# Binder Side Chains on Gammaproteobacterial Arsenate Reductase

## The covered surface

The binder covers a face of the target where a loop and helix near the N-terminus meet an edge strand and a helix near the C-terminus. The target is arsenate reductase from Gammaproteobacteria, possibly one domain of it, an enzyme that reduces arsenate to arsenite. The binder is a 68-residue minibinder. Structures and outcomes alike are computed, not measured: a model scores each predicted interface.

Target sequence: MQAITIYHNPNCSKSRAALALLEENDVNPQIIYYLDSHPGSAELRELLVKLNLDLRDILRSGEKEYADLGLDDASLSEEILFDIVYKHPQLLQRPIVVQGDRAILGRPPENVLALLEE

Starting binder: GDDDDPDDERERRVFREALRLFKEGRPARAIREVYDREGDRAALRNFAQFLRLRYRSPRVRRLLRELQ

This is the structural model for those sequences.
């Protein structure tokens, strides 16, 4: 089984539950505390490819910064969005779990089980 | 501010129900209706991604197109 990485926020219930599910299945993932170690544009683009999602699909619209920075404006360039997310990583949806060329949002946490092949 | 979703247990029950329907061979509409009760399109998209990764087959690909 390829190594598993989790982009983790320990203050988020779904992030804690996803990590617990991995551990219950004898997986000890590499943990990235993305609020402290901000994913840059290249890393985030790679994650989006693995997720098969666009950046806007993983923005947390409930964060204060989402409204304050006007992210509802669909005309904002992709370059501007990546810069904003790098500066405000709390805008990123979590957890993200990665294995090789695959990734999934752990929402609900059971989604991470899709990476645990028979 | 952290994600403190008070409905975590309900979301997990919805996921388990949707997975059961999929395993029983129920049509895409039945699965979509489970998520329509929640009013949460992101949850359905997340479930579709789970199926895509877990059950890589032509049947699943057809089902996912119908869930769109």
């Amino acid at each position: 089984m390829q190594a598993i990485t989790i982009y983790h926020n320990p203050n988020c219930s779904k992030s804690r539950a996803a990590l617990a599910l991995l551990e219950e299945n004898d997986v000890n993932p590499q943990i990235i505390y993305y609020l402290d170690s901000h994913p840059g544009s290249a890393e985030l683009r790679e994650l989006l490819v693995k997720l098969n999602l666009d950046l806007r699909d993983i923005l947390r619209s409930g964060e204060k910064e989402y409204a304050d920075l006007g992210l509802d404006d669909a005309s904002l360039s992709e370059e501007i969005l990546f810069d904003i997310v790098y500066k405000h990583p709390q805008l990123l949806q979590r957890p993200i779990v990665v294995q090789g060329d695959r990734a999934i949002l752990g929402r609900p946490p059971e989604n991470v089980l899709a990476l645990l092949e028979e | 501010g952290d994600d403190d979703d008070p409905d975590d247990e309900r979301e997990r029950r919805v996921f388990r129900e949707a997975l059961r329907l999929f395993k029983e061979g129920r049509p895409a509409r039945a699965i979509r209706e489970v998520y329509d009760r929640e009013g949460d399109r992101a949850a359905l998209r997340n479930f579709a991604q789970f199926l895509r990764l877990r059950y890589r087959s032509p049947r699943v690909r057809r089902l996912l197109r119908e869930l769109q």

This face is mixed in character. The target's K14 and R107 are basic, its D57 and E110 acidic, and its I104 and A114 nonpolar. In the starting design, the acidic N-terminal loop and helix 1 of the binder lie along the target's N11 to K14, with D8 and E11 forming salt bridges to K14. Binder R12 pairs with target E110. Helix 3 supplies R45 against D57, N46 and Q49 as hydrogen-bonding residues, and F50 and L53 as nonpolar ones.

## The N-terminal loop and the polar centre of helix 3

The first mutant combines D2Y in the loop with R12K on helix 1, and it ranks far below the starting design. D2 packs on the target's N11, whereas Y2 only grazes N11 and R94. K12 still packs on E110 but loses the salt bridge that R12 makes there. Both substitutions cost contact, and their effects cannot be separated.

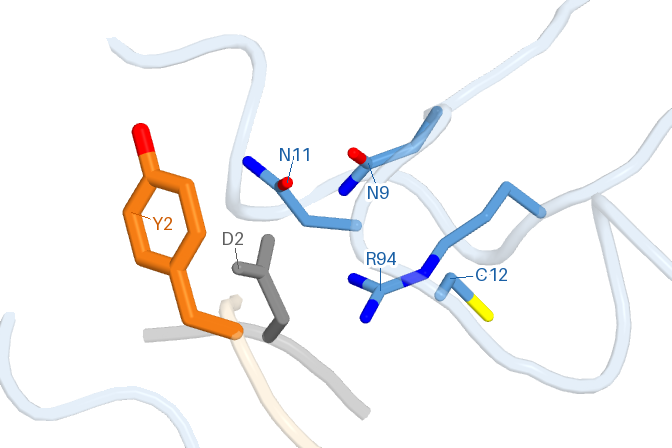
Close-up of D2Y, with the old side chain gray, the new one orange and the target's N9, N11, C12 and R94 blue. Each close-up shows one of several predicted models, with close polar atoms joined by dashes; the text follows the consensus of the predictions, so the two can differ.

N46L and F50Y together, both on helix 3, sharply decrease predicted affinity. N46 hydrogen-bonds through its side chain to the backbone of R107 and through its own backbone to N111, while F50 packs on N111 and A114. The model finds no reliable placement for the mutant, so no new contacts can be read. Leucine cannot replace the side-chain hydrogen bond, which may contribute, but F50Y is changed too.

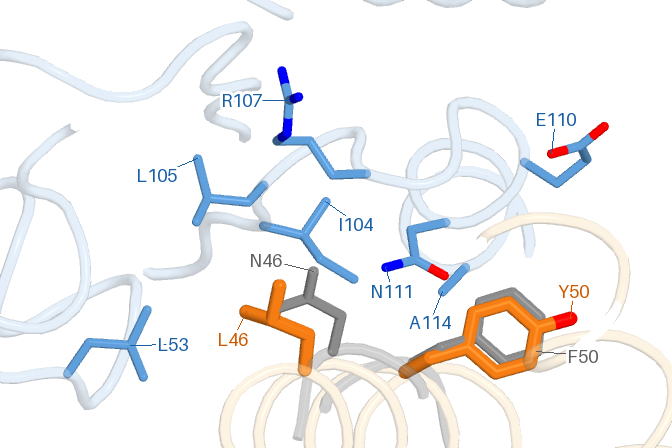
Close-up of F50Y and N46L, with the target's L53, I104, L105, R107, E110, N111 and A114.

The next mutant pairs N46L with Q49A, and again scores far below the running best, still the starting design. Q49 sits one helical turn from L53, packing on I104 and hydrogen-bonding through its side chain to the backbone of L51. The predicted pose is once more unreliable. Both substitutions remove side chains able to hydrogen-bond, a plausible shared cause, though neither can be blamed alone.

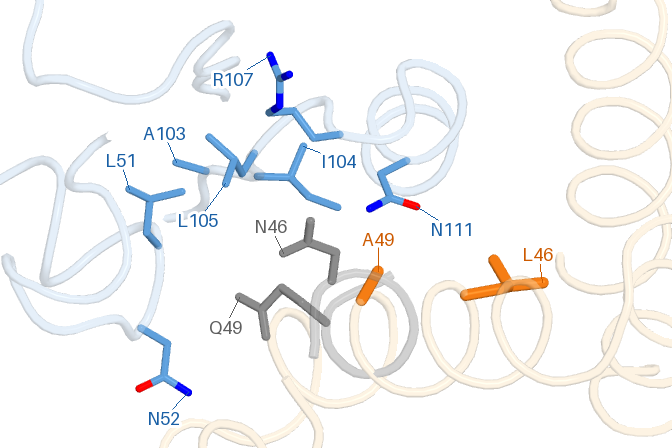
Close-up of Q49A and N46L, with the target's L51, N52, A103, I104, L105, R107 and N111.

## The strand-facing end of helix 3 and the binder's N-terminus

L53V, on helix 3, and R56K, in the loop after it, together rank about level with the running best, which stays unchanged. V53 keeps the packing on R102 and I104, adds A114, and gains a hydrogen bond from its backbone to R102. K56 has no steady contact, where R56 lay near the like-charged R102. Valine is nonpolar like leucine, which may be why so little changes.

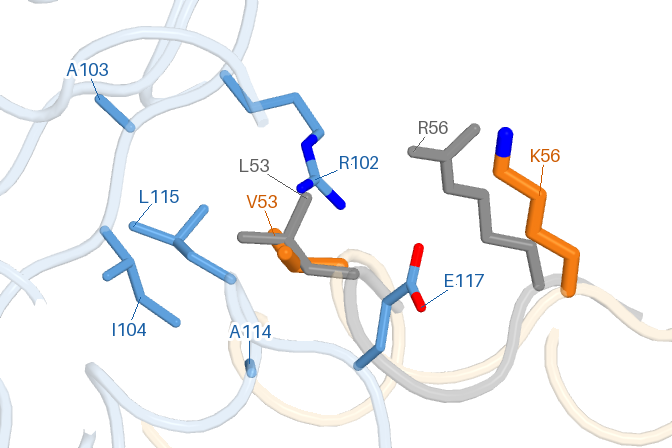
Close-up of L53V and R56K, with the target's R102, A103, I104, A114, L115 and E117.

D2W in the loop and R16Q on helix 1 are predicted to weaken binding greatly when combined. W2 touches N11 only lightly, and binder residue 16 has no steady target contact before or after. Binder D3 gains a salt bridge with R94, but R12 and F15 lose their packing on E110. The bulky, uncharged tryptophan may suit this loop poorly, though R16Q cannot be excluded as a cause.

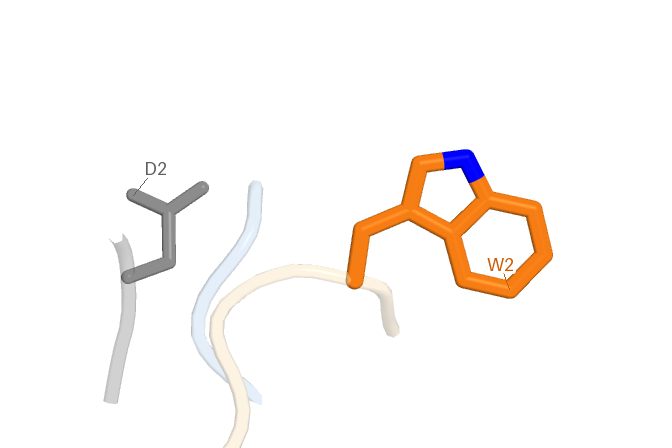
Close-up of D2W, with the old binder laid onto the new pose and no target residue close enough to be drawn.

## Helix 3 and helix 1 around the target's C-terminal helix

F50Y, now alone on helix 3, ranks lower than the running best. Y50 still packs on N111 and A114, so the listed contacts show no loss. The likely difference is the added hydroxyl, a polar group placed in a partly nonpolar contact.

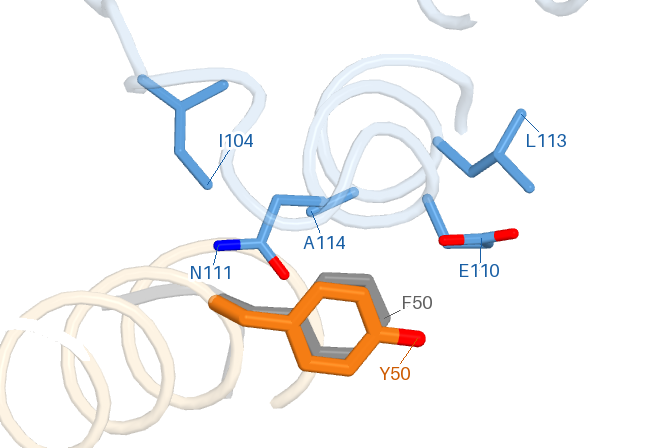
Close-up of F50Y, with the target's I104, E110, N111, L113 and A114.

With D8H, near the start of helix 1, predicted affinity decreases. D8 hydrogen-bonds to S13 and forms a salt bridge with K14; H8 merely packs on K14 and P109. The loss of a negative charge facing a lysine is a reasonable explanation.

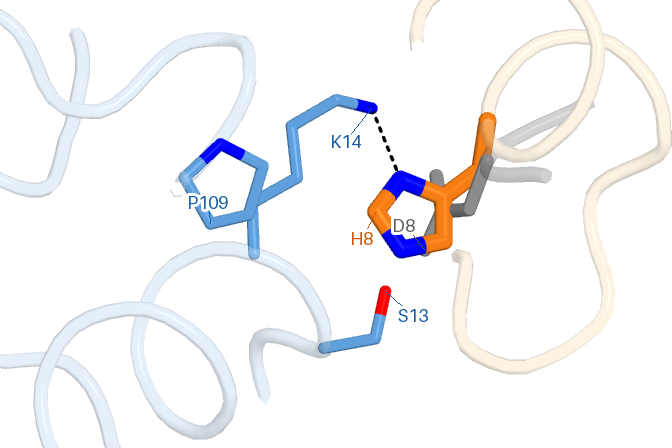
Close-up of D8H, with the target's S13, K14 and P109.

N46E, a single substitution on helix 3, scores far below the running best. E46 barely reaches R107 and N111, and both hydrogen bonds of N46 disappear. The side chains of R45 and Q49 also lose their hydrogen bonds to the backbones of D57 and L51, while F50 gains packing on L113. The longer, charged side chain apparently does not replace the compact amide of asparagine.

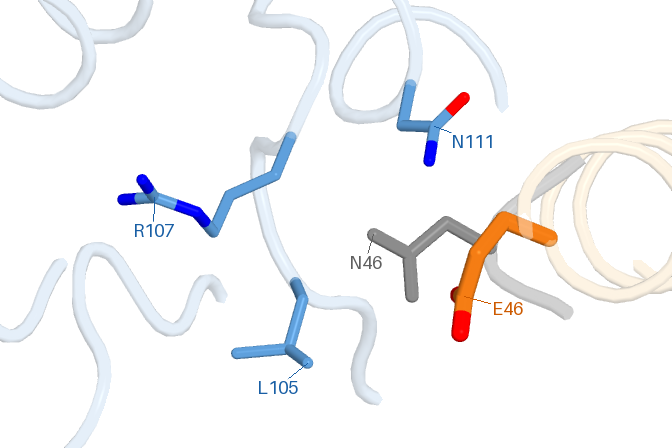
Close-up of N46E, with the target's L105, R107 and N111.

## Helix 1, the loop and the edge strand

R16L, on helix 1, ranks higher than the running best and is carried forward. Neither R16 nor L16 makes a steady contact with the target, so the contacts do not explain the predicted gain. The earlier R16Q came with D2W and offers no clean comparison.

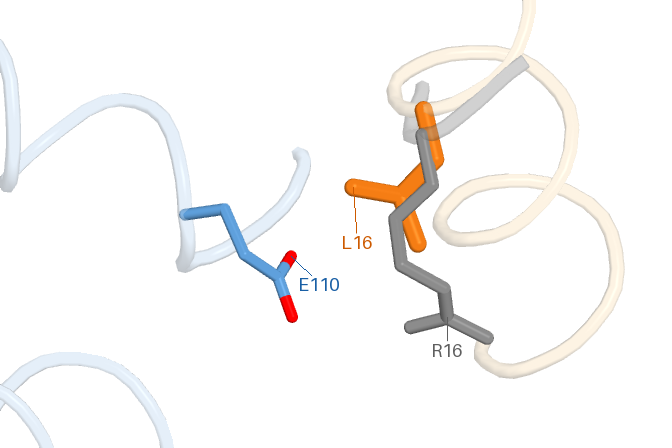
Close-up of R16L, with the target's E110.

D3P in the loop and L53R on helix 3, added to the R16L design, are predicted to weaken binding severely. In this running best, D3 forms a salt bridge with the target's R16, and L53 packs on R102 and I104 while its backbone hydrogen-bonds to R102. The mutant has no dependable pose. Arginine places a positive charge near the target's own R102, a likely problem, but D3P also removes an acid, so the blame stays shared.

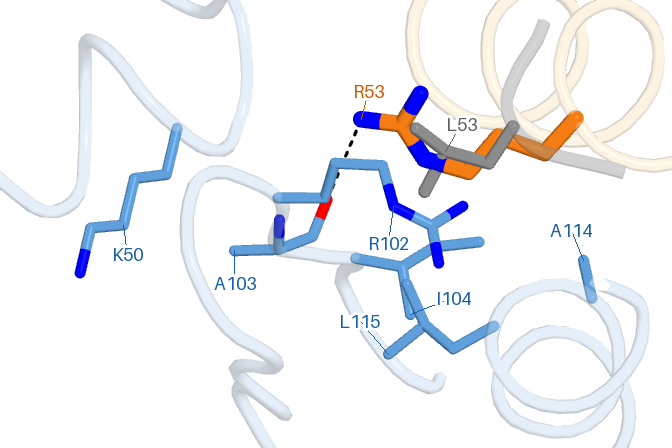
Close-up of L53R, with the target's K50, R102, A103, I104, A114 and L115.

The mutant carrying D2V in the loop and F47Y on helix 3 ranks far lower. D2 lightly touches N11, S13 and R16 of the target; V2 reaches only N11. Y47 loses the slight contact F47 had with N111. Elsewhere, F15 packs on N111, A42 packs on D57 and R45 gains a salt bridge with D57, while two hydrogen bonds of helix 3 are lost. These mixed changes do not account for so large a drop, although losing the acid at position 2 may contribute.

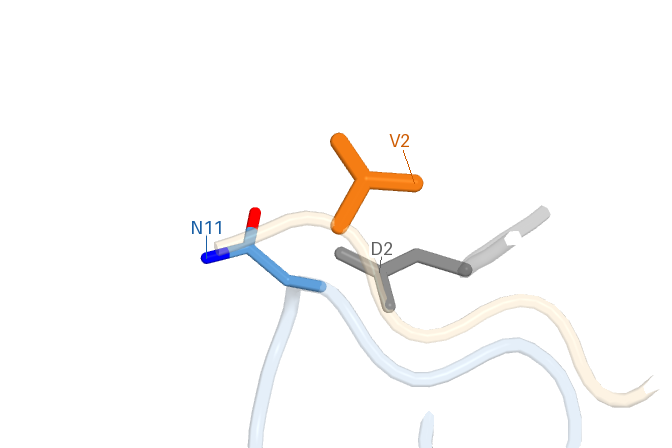
Close-up of D2V, with the old binder laid onto the new pose and the target's N11.

## Helix 3 over N111 and L105

F50Y, tested again now that L16 is in place, sharply decreases predicted affinity. F50 packs on N111, L113 and A114, and Y50 loses L113. Q49 also loses a side-chain hydrogen bond to the backbone of A103, and L53 a backbone one to R102. As before, a hydroxyl in this largely nonpolar contact is the simplest explanation.

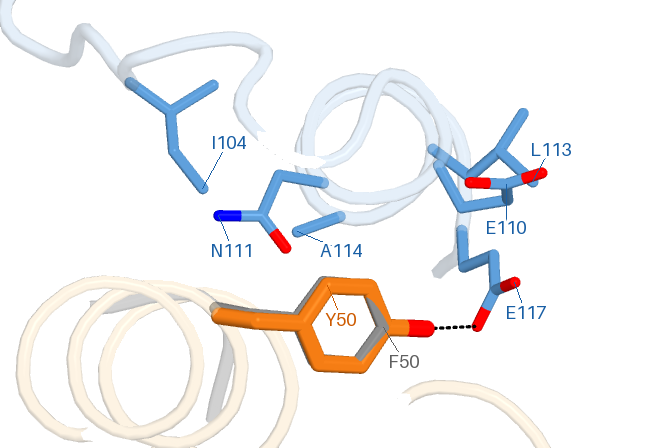
Close-up of F50Y, with the target's I104, E110, N111, L113, A114 and E117.

N46Y scores below the running best. Y46 packs on the target's L53, Q93, L105 and R107, and its side chain hydrogen-bonds to the backbone of D57, but the bonds to R107 and N111 are gone. D2 and D5 gain salt bridges with basic residues, while R12 and F15 no longer pack on E110. More contact does not bring a better rank here; the much larger side chain may disturb its neighbours.

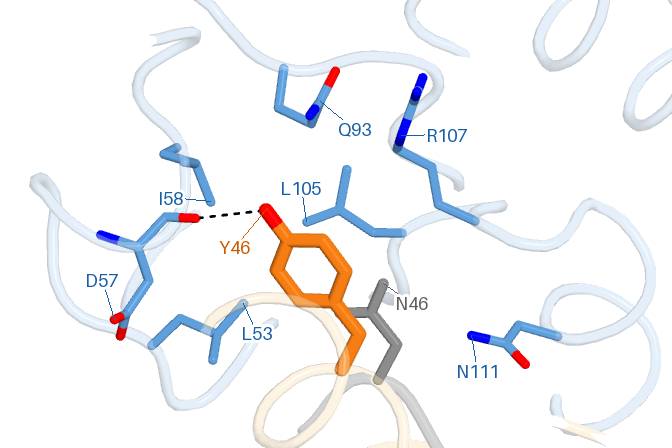
Close-up of N46Y, with the target's L53, D57, I58, Q93, L105, R107 and N111.

## Helix 2 and the outer face of helix 1

A30E and D36E, both on helix 2, together are predicted to strengthen binding, and both are carried forward. Neither position has a steady target contact before or after. Elsewhere, E11 gains a salt bridge with R107, F15 shifts its packing from E110 to N111, and A42 packs on D57, whereas R45 loses a hydrogen bond to the backbone of D57. How helix 2 would bring this about is unclear, and the two substitutions are not separated.

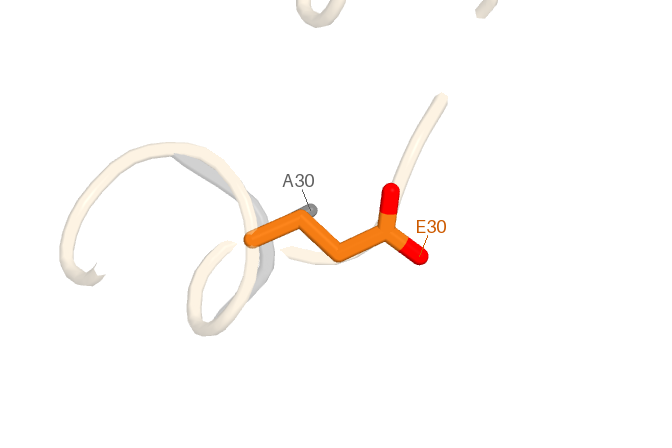
Close-up of A30E, with the old binder laid onto the new pose and no target residue close enough to be drawn.

R12E, on helix 1, ranks below this new running best. R12 forms a salt bridge with E110; E12 instead packs on P108 and lies near E110 with the same charge. D8 gains a salt bridge with R107 but loses its hydrogen bond to S13, and E11 exchanges its salt bridge with K14 for packing on R107. Repulsion between the two glutamates is the likely cost.

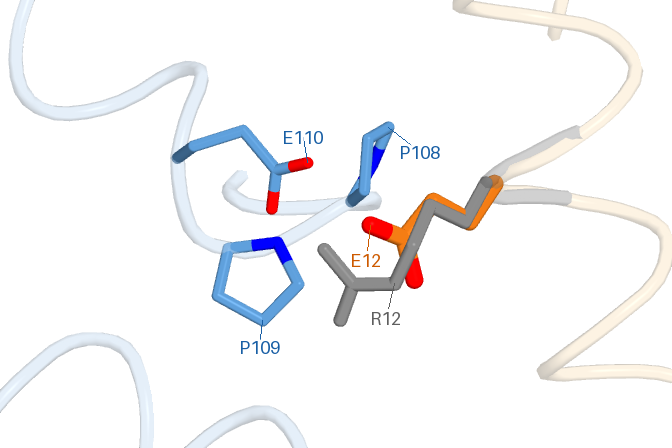
Close-up of R12E, with the target's P108, P109 and E110.

V14N on helix 1 and L63I on helix 4 leave the predicted rank about unchanged, and the running best stands. Neither position steadily contacts the target, in keeping with the small effect. The only listed change is the loss of D8's hydrogen bond to S13.

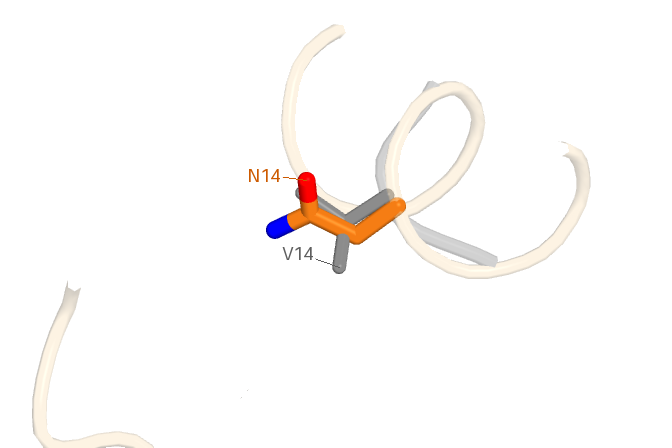
Close-up of V14N, with no target residue close enough to be drawn.

## The ends of the contact and the L51 pocket

E11Q on helix 1 and R54A on helix 3 together rank lower. E11 forms salt bridges with K14 and R107; Q11 keeps only a hydrogen bond to K14. R54 barely touches A114 and E118, and A54 touches only A114. Losing the negative charge of E11 beside two basic residues is a plausible cause, but R54A is not excluded.

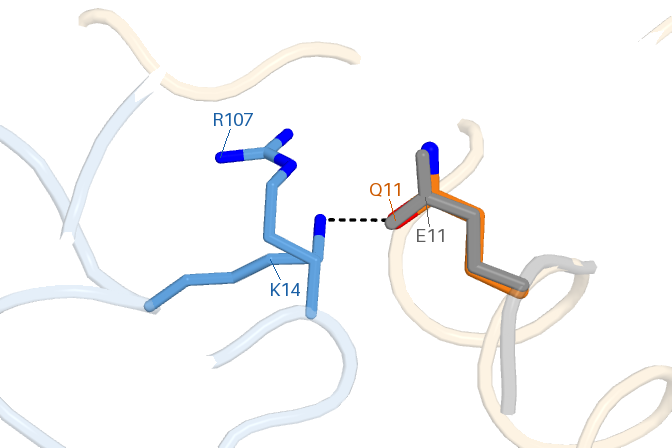
Close-up of E11Q, with the target's K14 and R107.

D2S in the loop and Q49Y on helix 3 together score far below the running best. D2 forms a salt bridge with the target's R16. Q49 packs on L51 and N52, and its side chain hydrogen-bonds to N52 and to the backbones of K50 and A103. No trustworthy pose emerges for the mutant. Serine lacks the acid's charge and tyrosine is far bulkier than glutamine; either could matter.

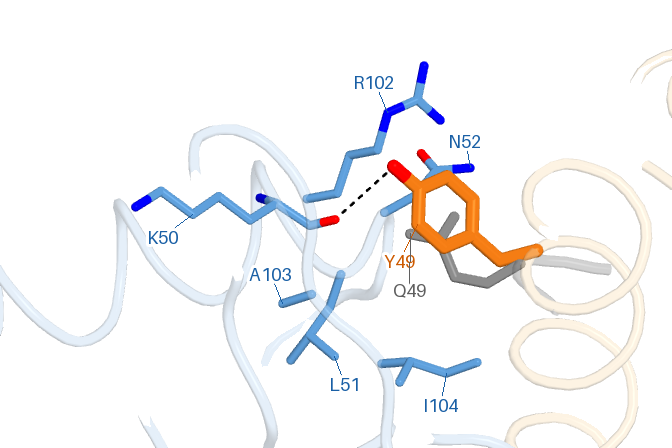
Close-up of Q49Y, with the target's K50, L51, N52, R102, A103 and I104.

R56V, in the loop after helix 3, ranks about the same as the running best and is not adopted. R56 lies near the like-charged R102, while V56 has no steady contact. Relieving that repulsion brings no clear predicted benefit, perhaps because the position lies at the margin of the interface.

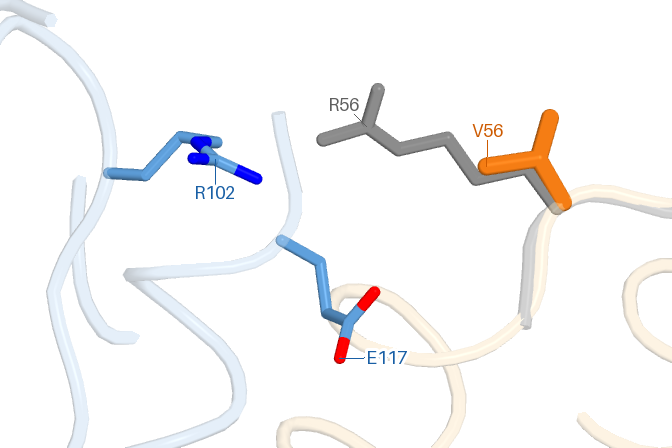
Close-up of R56V, with the target's R102 and E117.

## The best design and what the target wants

The overall best is the starting design with R16L, A30E and D36E, and it ranks higher than the start.

Final binder: GDDDDPDDERERRVFLEALRLFKEGRPAREIREVYEREGDRAALRNFAQFLRLRYRSPRVRRLLRELQ

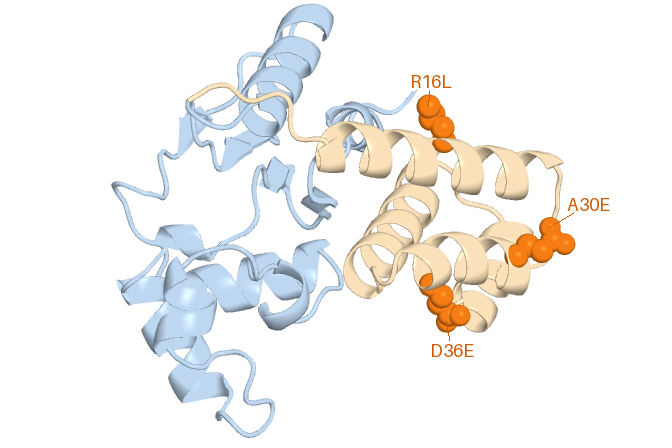
The whole final complex, with the target pale blue, the binder pale orange and the side chains that differ from the start as orange spheres.

The predictions favor an acidic binder edge against the target's K14, R16 and R107. D8 is the clearest case, since D8H ranks lower alone. E11 fits the same pattern, but its only substitution came with R54A. Every change at D2 ranks far lower, yet always with a partner, so keeping that acid is prudent rather than proven. Facing E110, the predictions favor a positive charge: R12E ranks lower alone, while the milder R12K was never isolated.

On helix 3, position 46 favors a compact amide that can reach the R107 to N111 stretch. Glutamate and tyrosine both rank lower alone, and leucine does so in combination. Position 50 favors phenylalanine over tyrosine, a preference seen in two backgrounds. Position 53 appears to want a nonpolar side chain: valine is tolerated alongside R56K, while arginine fails alongside D3P. Glutamine at 49 makes several hydrogen bonds in the final model, but both of its replacements came with other changes. R45, which pairs with D54 and D57 there, was never varied.

What to avoid, then, is removing acids that face the basic residues, placing an acid by E110, adding a hydroxyl at position 50, or trading N46 for a larger or charged side chain. Position 56 seems free to vary. The gains came from positions 16, 30 and 36, which have no steady target contact, so residues outside the interface also deserve testing, even when the contacts cannot say why they help.